Biochemist: The target is the DUF4313 domain-containing protein from Anaerobutyricum hallii.

Its sequence is: MNNKFTYTFLGNQYVLEIYKTSYINNGNLAISAVISETQESFDILTVNVDDLPYGMACLDTNNLPGIYEALMEAGLIYETGFTMKSGFNTYPVALFNVDELPELEVQN

The starting nanobody, numbered sequentially along its chain, is: QVQLVESGGGLVQPGGSLRLSCAASRSIDGVYLMGWYRQAPGKERESVASHILDDYTMYADSVKGRFTISRDNAKNTVYLQMNSLKPEDTAVYYCTTIDISAGARSWGQGTQVTVSS

Predicted starting complex, target first:
């Protein structure tokens, strides 16, 4: 299972599965998460700030506290050491191992 | 997997220039990210510059306009040209690569850069 990780949000622990897709406007990588047990949509983990090389994405650490650390702990992202700003928010840029991630429409 | 060897560090006066080299033990063609981090005494390691895919580059705000990252695939080498050096640039500089297809991140052993009058 190369696409699962544990994430605690508002005191609740989830096992999430991530899937790759893209933003229509610029083709940037988007990462969608579902709850593994129920297959219900959890959230989009990324933010589309500005053009990035494919595989990189800004993480929505403003709305999803601890999401960067959870993905790092699970070995799902590499640190790039860079950030992007949008308005008053600063978002870390992460590199996903996209070859190991399923497309959003993998469900059967 | 890939071994990285940095060179070109040393002692230089403020306003001077240095060119760091990072030689890779195998082909860097197709390596996703090649970059430089630095760590000053008592500080956390920070990203300085990265070359991503064909021609995308990213720089820390503190070095923009002064540092230039480049690569030579034929020599399996990445370079950091450092101009207008300042005392705050003093650090150990580390080369790093990310090869997504191999699932591996590699680090060099580091080269010392000292900017002092």
């Amino acid at each position: 299972m190369n696409n699962k990780f544990t994430y605690t949000f508002l005191g609740n622990q989830y096992v999430l599965e991530i899937y790759k897709t893209s933003y229509i406007n610029n083709g940037n990588l988007a990462i969608s998460a579902v709850i593994s047990e129920t297959q219900e949509s959890f959230d989009i983990l990324t933010v589309n700030v500005d053009d990035l090389p494919y595989g990189m994405a800004c993480l929505d650490t403003n709305n999803l506290p601890g999401i960067y650390e959870a993905l790092m702990e699970a070995g799902l992202i590499y640190e790039t050491g860079f950030t992007m700003k949008s308005g008053f928010n600063t978002y870390p840029v992460a590199l996903f191992n996209v070859d190991e991630l399923p497309e959003l429409e993998v469900q059967n | 997997q890939v071994q990285l060897v940095e060179s070109g560090g040393g002692l230089v006066q403020p306003g001077g220039s240095l060119r760091l080299s990072c030689a890779a033990s195998r082909s860097i063609d197709g390596v996703y990210l090649m970059g430089w981090y630095r760590q000053a005494p008592g500080k956390e390691r920070e990203s300085v510059a990265s070359h991503i895919l064909d021609d995308y580059t990213m720089y820390a705000d503190s070095v923009k306009g002064r540092f230039t990252i480049s690569r030579d695939n034929a020599k399996n080498t990445v370079y950091l040209q450092m101009n207008s050096l300042k005392p705050e640039d003093t650090a150990v500089y580390y080369c790093t690569t990310i090869d997504i297809s191999a699932g591996a991140r590699s680090w060099g052993q580091g080269t010392q850069v000292t900017v002092s009058s």

Structural biologist: None of these binders has been made or tested, so all structures and binding effects are predictions.

Biochemist: What does Y32->F do in the binder's CDR1?

Structural biologist: Predicted binding is weaker. The tyrosine hydrogen-bonds to the backbone of target Y54 and rests against Y54, M56 and L95. Phenylalanine keeps M56 and L95 but loses both interactions with Y54, suggesting that the hydroxyl anchors the ring there. Tyrosine stays.

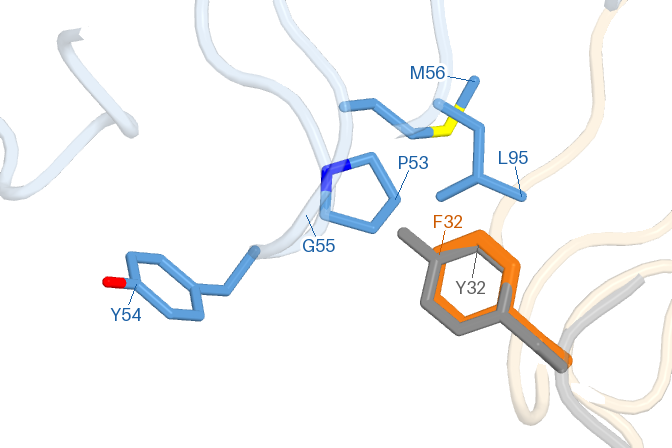
Y32->F is shown with the old side chain in gray, the new one in orange and target residues, including Y54, M56 and L95, in blue. Here and below, any dashes link polar atoms that lie close in one sampled model; some don't hold up in repeat predictions, and the text doesn't count them.

Biochemist: And G103->K, in CDR3?

Structural biologist: Predicted binding is essentially unchanged. Glycine only grazes target Y78, while lysine reaches target E100 and forms a salt bridge. The cost of desolvating the charges and ordering a flexible side chain may cancel that gain. The swap is not kept.

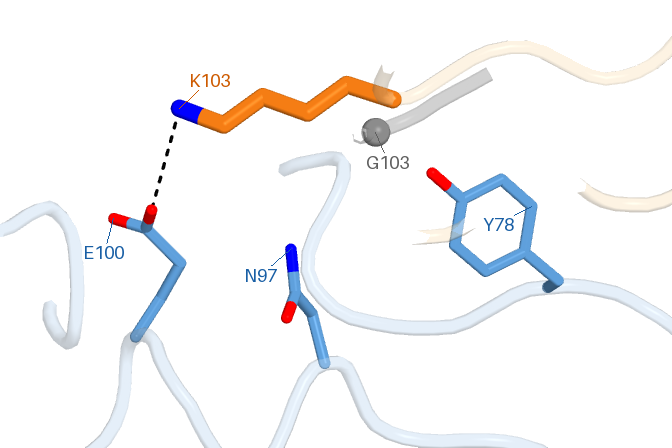
G103->K is shown beside target Y78, N97 and E100.

Biochemist: How about I52->L in CDR2?

Structural biologist: That design is predicted to bind worse, so isoleucine remains. Both isomers touch target P53 and M56, and binder M58 even gains contact with M56. The contacts don't explain the loss, though the different branching may fit less comfortably.

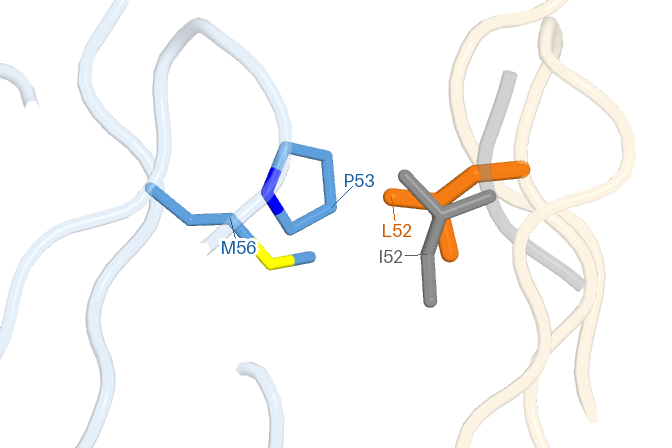
I52->L appears with target P53 and M56.

Biochemist: What happens with G103->Q?

Structural biologist: Predicted binding stays about the same. Where glycine skims target Y78, glutamine brushes Y78, N97 and E100 without settling against any of them, which apparently adds little. The starting sequence is still the best design so far.

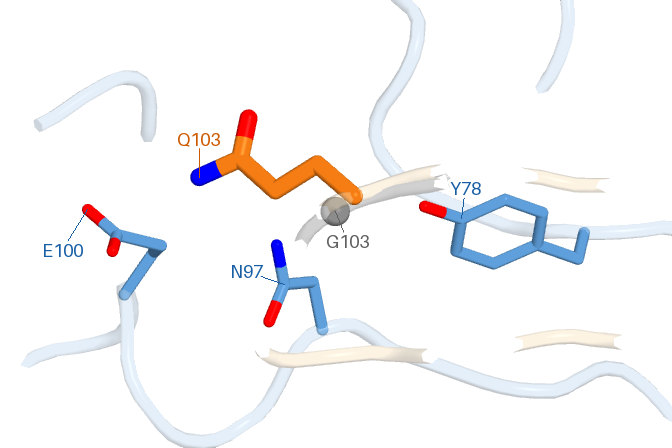
G103->Q is drawn near target Y78, N97 and E100.

Biochemist: What about I100->L, also in CDR3?

Structural biologist: The modelled interface improves. Leucine keeps isoleucine's contacts with target L95 and N97, adds Y78, and gains a backbone hydrogen bond to N97. Moving the branch farther from the main chain may let the side chain reach the aromatic ring while the backbone settles closer. This becomes the best design so far.

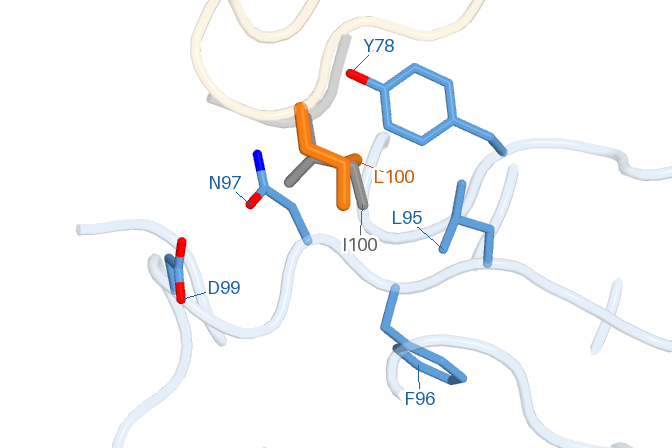
I100->L is shown among target residues including Y78, L95 and N97.

Biochemist: On that background, what does Y56->W do in CDR2?

Structural biologist: Predicted binding is stronger. Tyrosine meets only P53 of the target, whereas tryptophan lies along D51, L52 and P53. Its larger ring system probably buries more of that loop. The swap is carried forward along with binder L100.

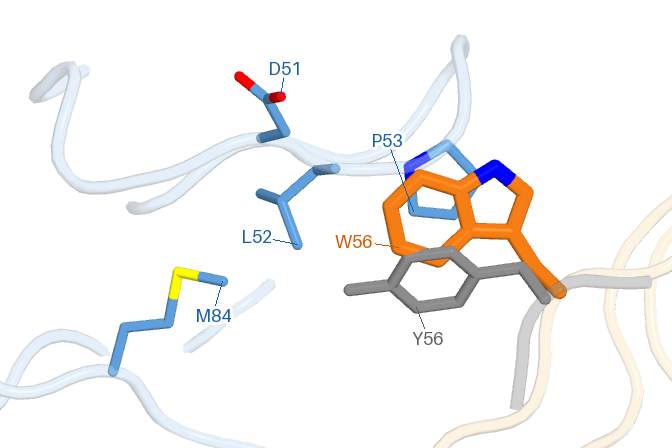
Y56->W appears with target D51, L52, P53 and M84.

Biochemist: And L53->D, in the same binder loop?

Structural biologist: Predicted binding is reduced. Leucine lightly touches target P53 and Y54, and aspartate makes no lasting contact. Even that marginal nonpolar cover may be useful, or an unpartnered charge may be costly so near the interface. Leucine is retained.

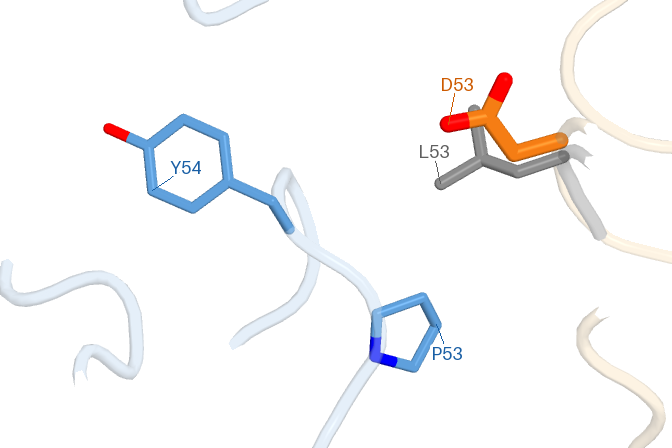
L53->D is drawn beside target P53 and Y54.

Biochemist: What comes of combining M34->V + Y59->F + G103->K?

Structural biologist: The design is predicted to bind better, and all three swaps are kept. Binder position 34 in CDR1 has no stable target contact before or after, and position 59 in CDR2 just skims target F82 with either ring. Position 103 trades the backbone hydrogen bond that glycine now makes to target Y78 for lysine's packing and salt bridge with E100. Binder M58 also picks up target M56. Lysine alone made little difference on the starting background, so no single swap can take the credit.

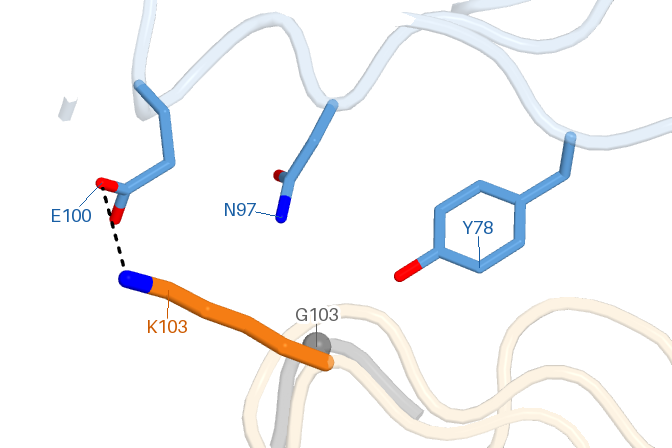
G103->K is shown with target Y78, N97 and E100.

Biochemist: How does M58->G in CDR2 fare?

Structural biologist: The modelled interface deteriorates sharply. Methionine spans target M56 and F82, two hydrophobic strand residues, while glycine scarcely reaches F82. Binder S47 also loses its contact with F82, and binder W56 loses target D51 and L52. The methionine seems both to fill space and to support its neighbours, and it stays.

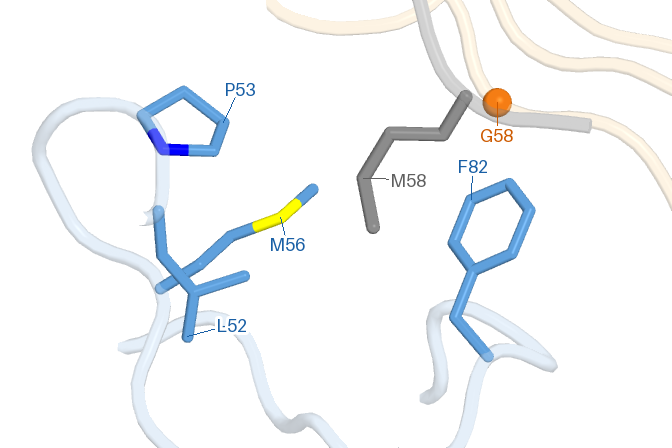
M58->G appears with target L52, P53, M56 and F82.

Biochemist: What does I52->M give?

Structural biologist: Predicted binding is about unchanged. Methionine covers target P53 and M56 as isoleucine does, though binder M58 loses touch with M56. A flexible chain may adapt to this spot in a way that leucine cannot. With nothing gained, isoleucine is kept.

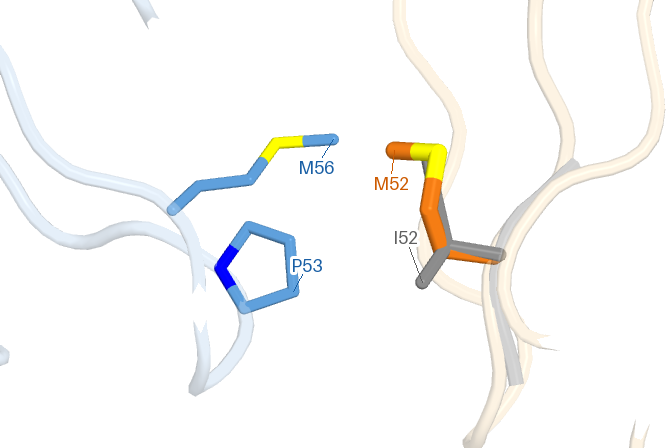
I52->M is drawn against target P53 and M56.

Biochemist: And I98->W, in CDR3?

Structural biologist: Predicted binding is much weaker. Isoleucine sits against both Y78 and L95 of the target, but tryptophan retains only Y78. Packing is also lost between binder Y32 and target Y54, and between binder R105 and target Y78. The indole is probably too bulky and displaces its surroundings, so the swap is dropped.

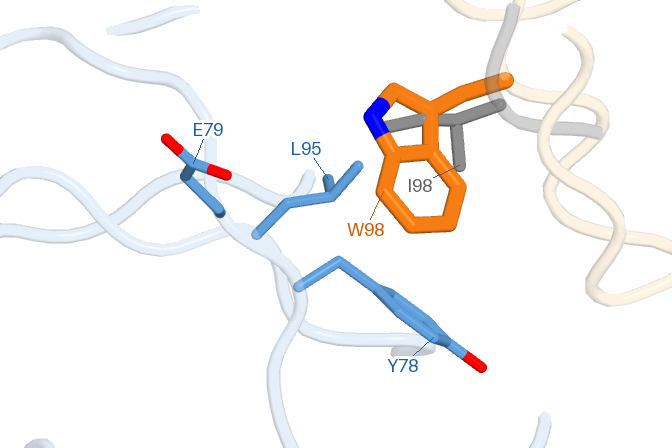
I98->W is shown near target Y78, E79 and L95.

Biochemist: What about L33->I + F59->T + I98->V?

Structural biologist: That design is predicted to bind far worse, and none of it is carried forward. Locally, little looks amiss. Binder position 33 in CDR1 goes from grazing target M56 to resting on M56 and L95, position 59 still skims F82, and valine keeps Y78 and L95. Elsewhere, however, binder S47 loses its hydrogen bond to the target T80 backbone, and binder M58 and R105 lose their packing with target M56 and Y78, respectively. That suggests a broader shift, which can't be assigned to one swap.

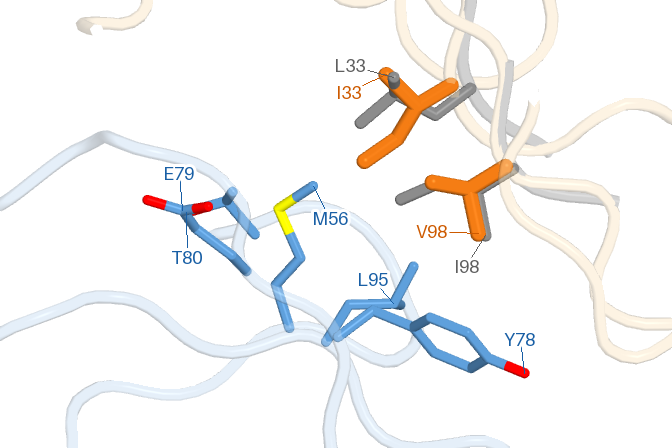
I98->V and L33->I appear with target residues including M56, Y78 and L95.

Biochemist: What does I98->T do by itself?

Structural biologist: Predicted binding is greatly reduced. Threonine keeps target Y78 but loses L95. It is branched like isoleucine, yet shorter and polar, so it likely underfills a hydrophobic site and places a hydroxyl there. Together with the tryptophan result, this suggests that both size and nonpolar character matter. Isoleucine stays.

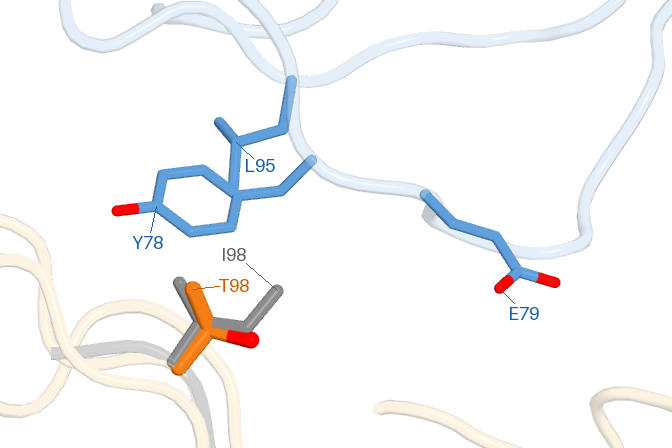
I98->T is drawn with target Y78, E79 and L95.

Biochemist: And L33->T?

Structural biologist: The modelled interface deteriorates, so leucine remains. Either residue makes only glancing contact with target M56, but with threonine, binder M58 no longer rests on that methionine. The effect may be indirect, although the same contact disappears harmlessly with I52->M, so it isn't a full explanation.

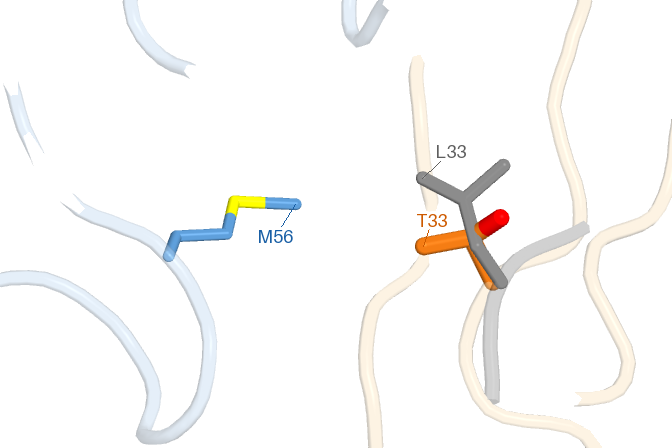
L33->T is shown beside target M56.

Biochemist: How does I52->V + F59->L + L100->F compare with the best design so far?

Structural biologist: It is predicted to bind worse and is set aside. Valine still meets target P53 and M56, and binder position 59 still brushes F82. Phenylalanine keeps leucine's contacts with target Y78, L95 and N97 but lacks the backbone hydrogen bond to N97. Binder K103 loses its packing with target E100, while binder M58 gains target P53. The CDR3 losses are a plausible cause, but the three swaps aren't separated.

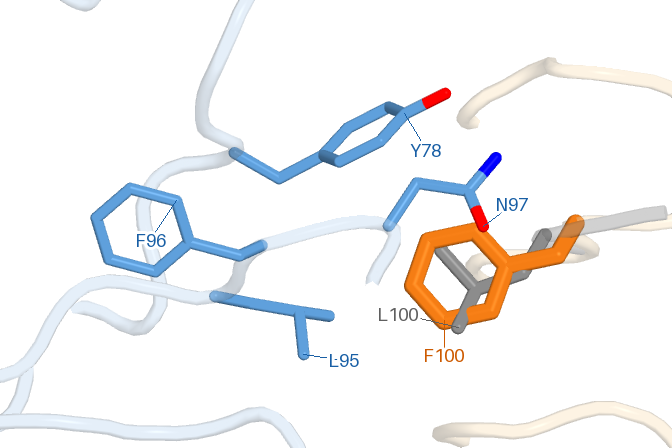
L100->F appears among target Y78, L95, F96 and N97.

Biochemist: What happens with S50->G in CDR2?

Structural biologist: Predicted binding is roughly unchanged. Serine lies against target F82, glycine hardly touches it, and binder R105 loses its packing with target Y78. Those contacts seem dispensable here, but the swap offers no advantage and serine is kept.

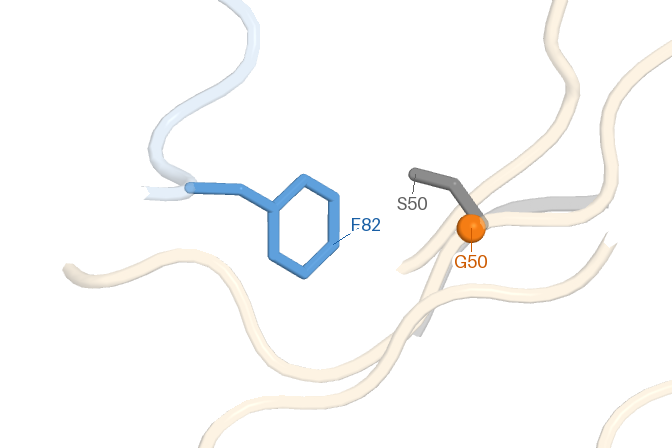
S50->G is drawn next to target F82.

Biochemist: And M58->V?

Structural biologist: Predicted binding is weaker. Valine holds on to target F82 but misses M56, and binder S47 loses both its contact with F82 and its hydrogen bond to the target T80 backbone. The setback is smaller than with glycine, consistent with a short hydrophobic side chain doing part of methionine's job. Methionine stays.

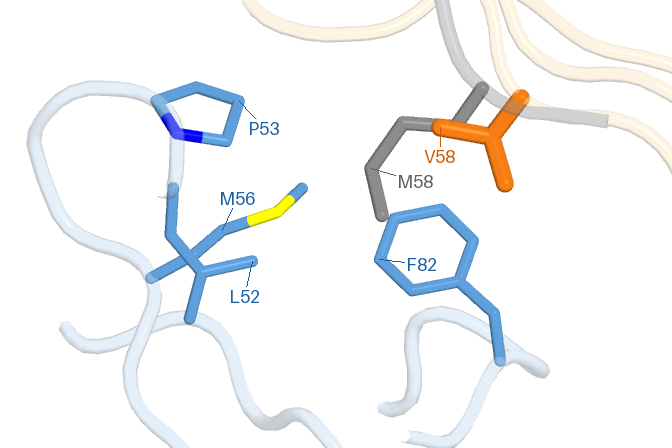
M58->V is shown with target L52, P53, M56 and F82.

Biochemist: Which design is best overall?

Structural biologist: The one carrying M34->V + Y56->W + Y59->F + I100->L + G103->K. It is predicted to bind far better than the starting nanobody, and its interface is modelled with confidence.

Its sequence is: QVQLVESGGGLVQPGGSLRLSCAASRSIDGVYLVGWYRQAPGKERESVASHILDDWTMFADSVKGRFTISRDNAKNTVYLQMNSLKPEDTAVYYCTTIDLSAKARSWGQGTQVTVSS

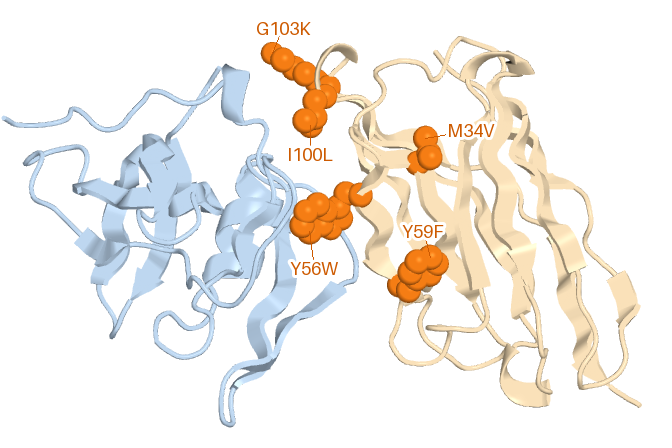
The whole final complex is shown with the target in pale blue, the binder in pale orange and the side chains that differ from the start as orange spheres.

Biochemist: So what does this target want from a binder?

Structural biologist: The predictions favor closely fitted hydrophobic side chains over target P53, M56, Y78, F82 and L95. On the binder, that means isoleucine at 98 and leucine at 100 against Y78 and L95, a long methionine at 58 spanning M56 and F82, and a broad tryptophan at 56 along the target's D51 to P53 loop. Binder position 52 accepts isoleucine or methionine.

Hydrogen bonds to the target's backbone accompany that packing. Binder Y32 bonds to Y54 and appears to need its hydroxyl. The binder's framework residues Y37 and S47 bond to T80, and its R105 to E79, though no swap probes those three. Binder K103 can pair with target E100, without a demonstrated benefit of its own, and position 50 tolerates glycine.

The predictions argue against shortening binder M58, putting a bulky or polar residue at 98, using leucine at 52, or replacing the peripheral leucines at 33 and 53 with polar or charged residues. Above all, they favor extending nonpolar contact while preserving the fit at binder positions 58 and 98.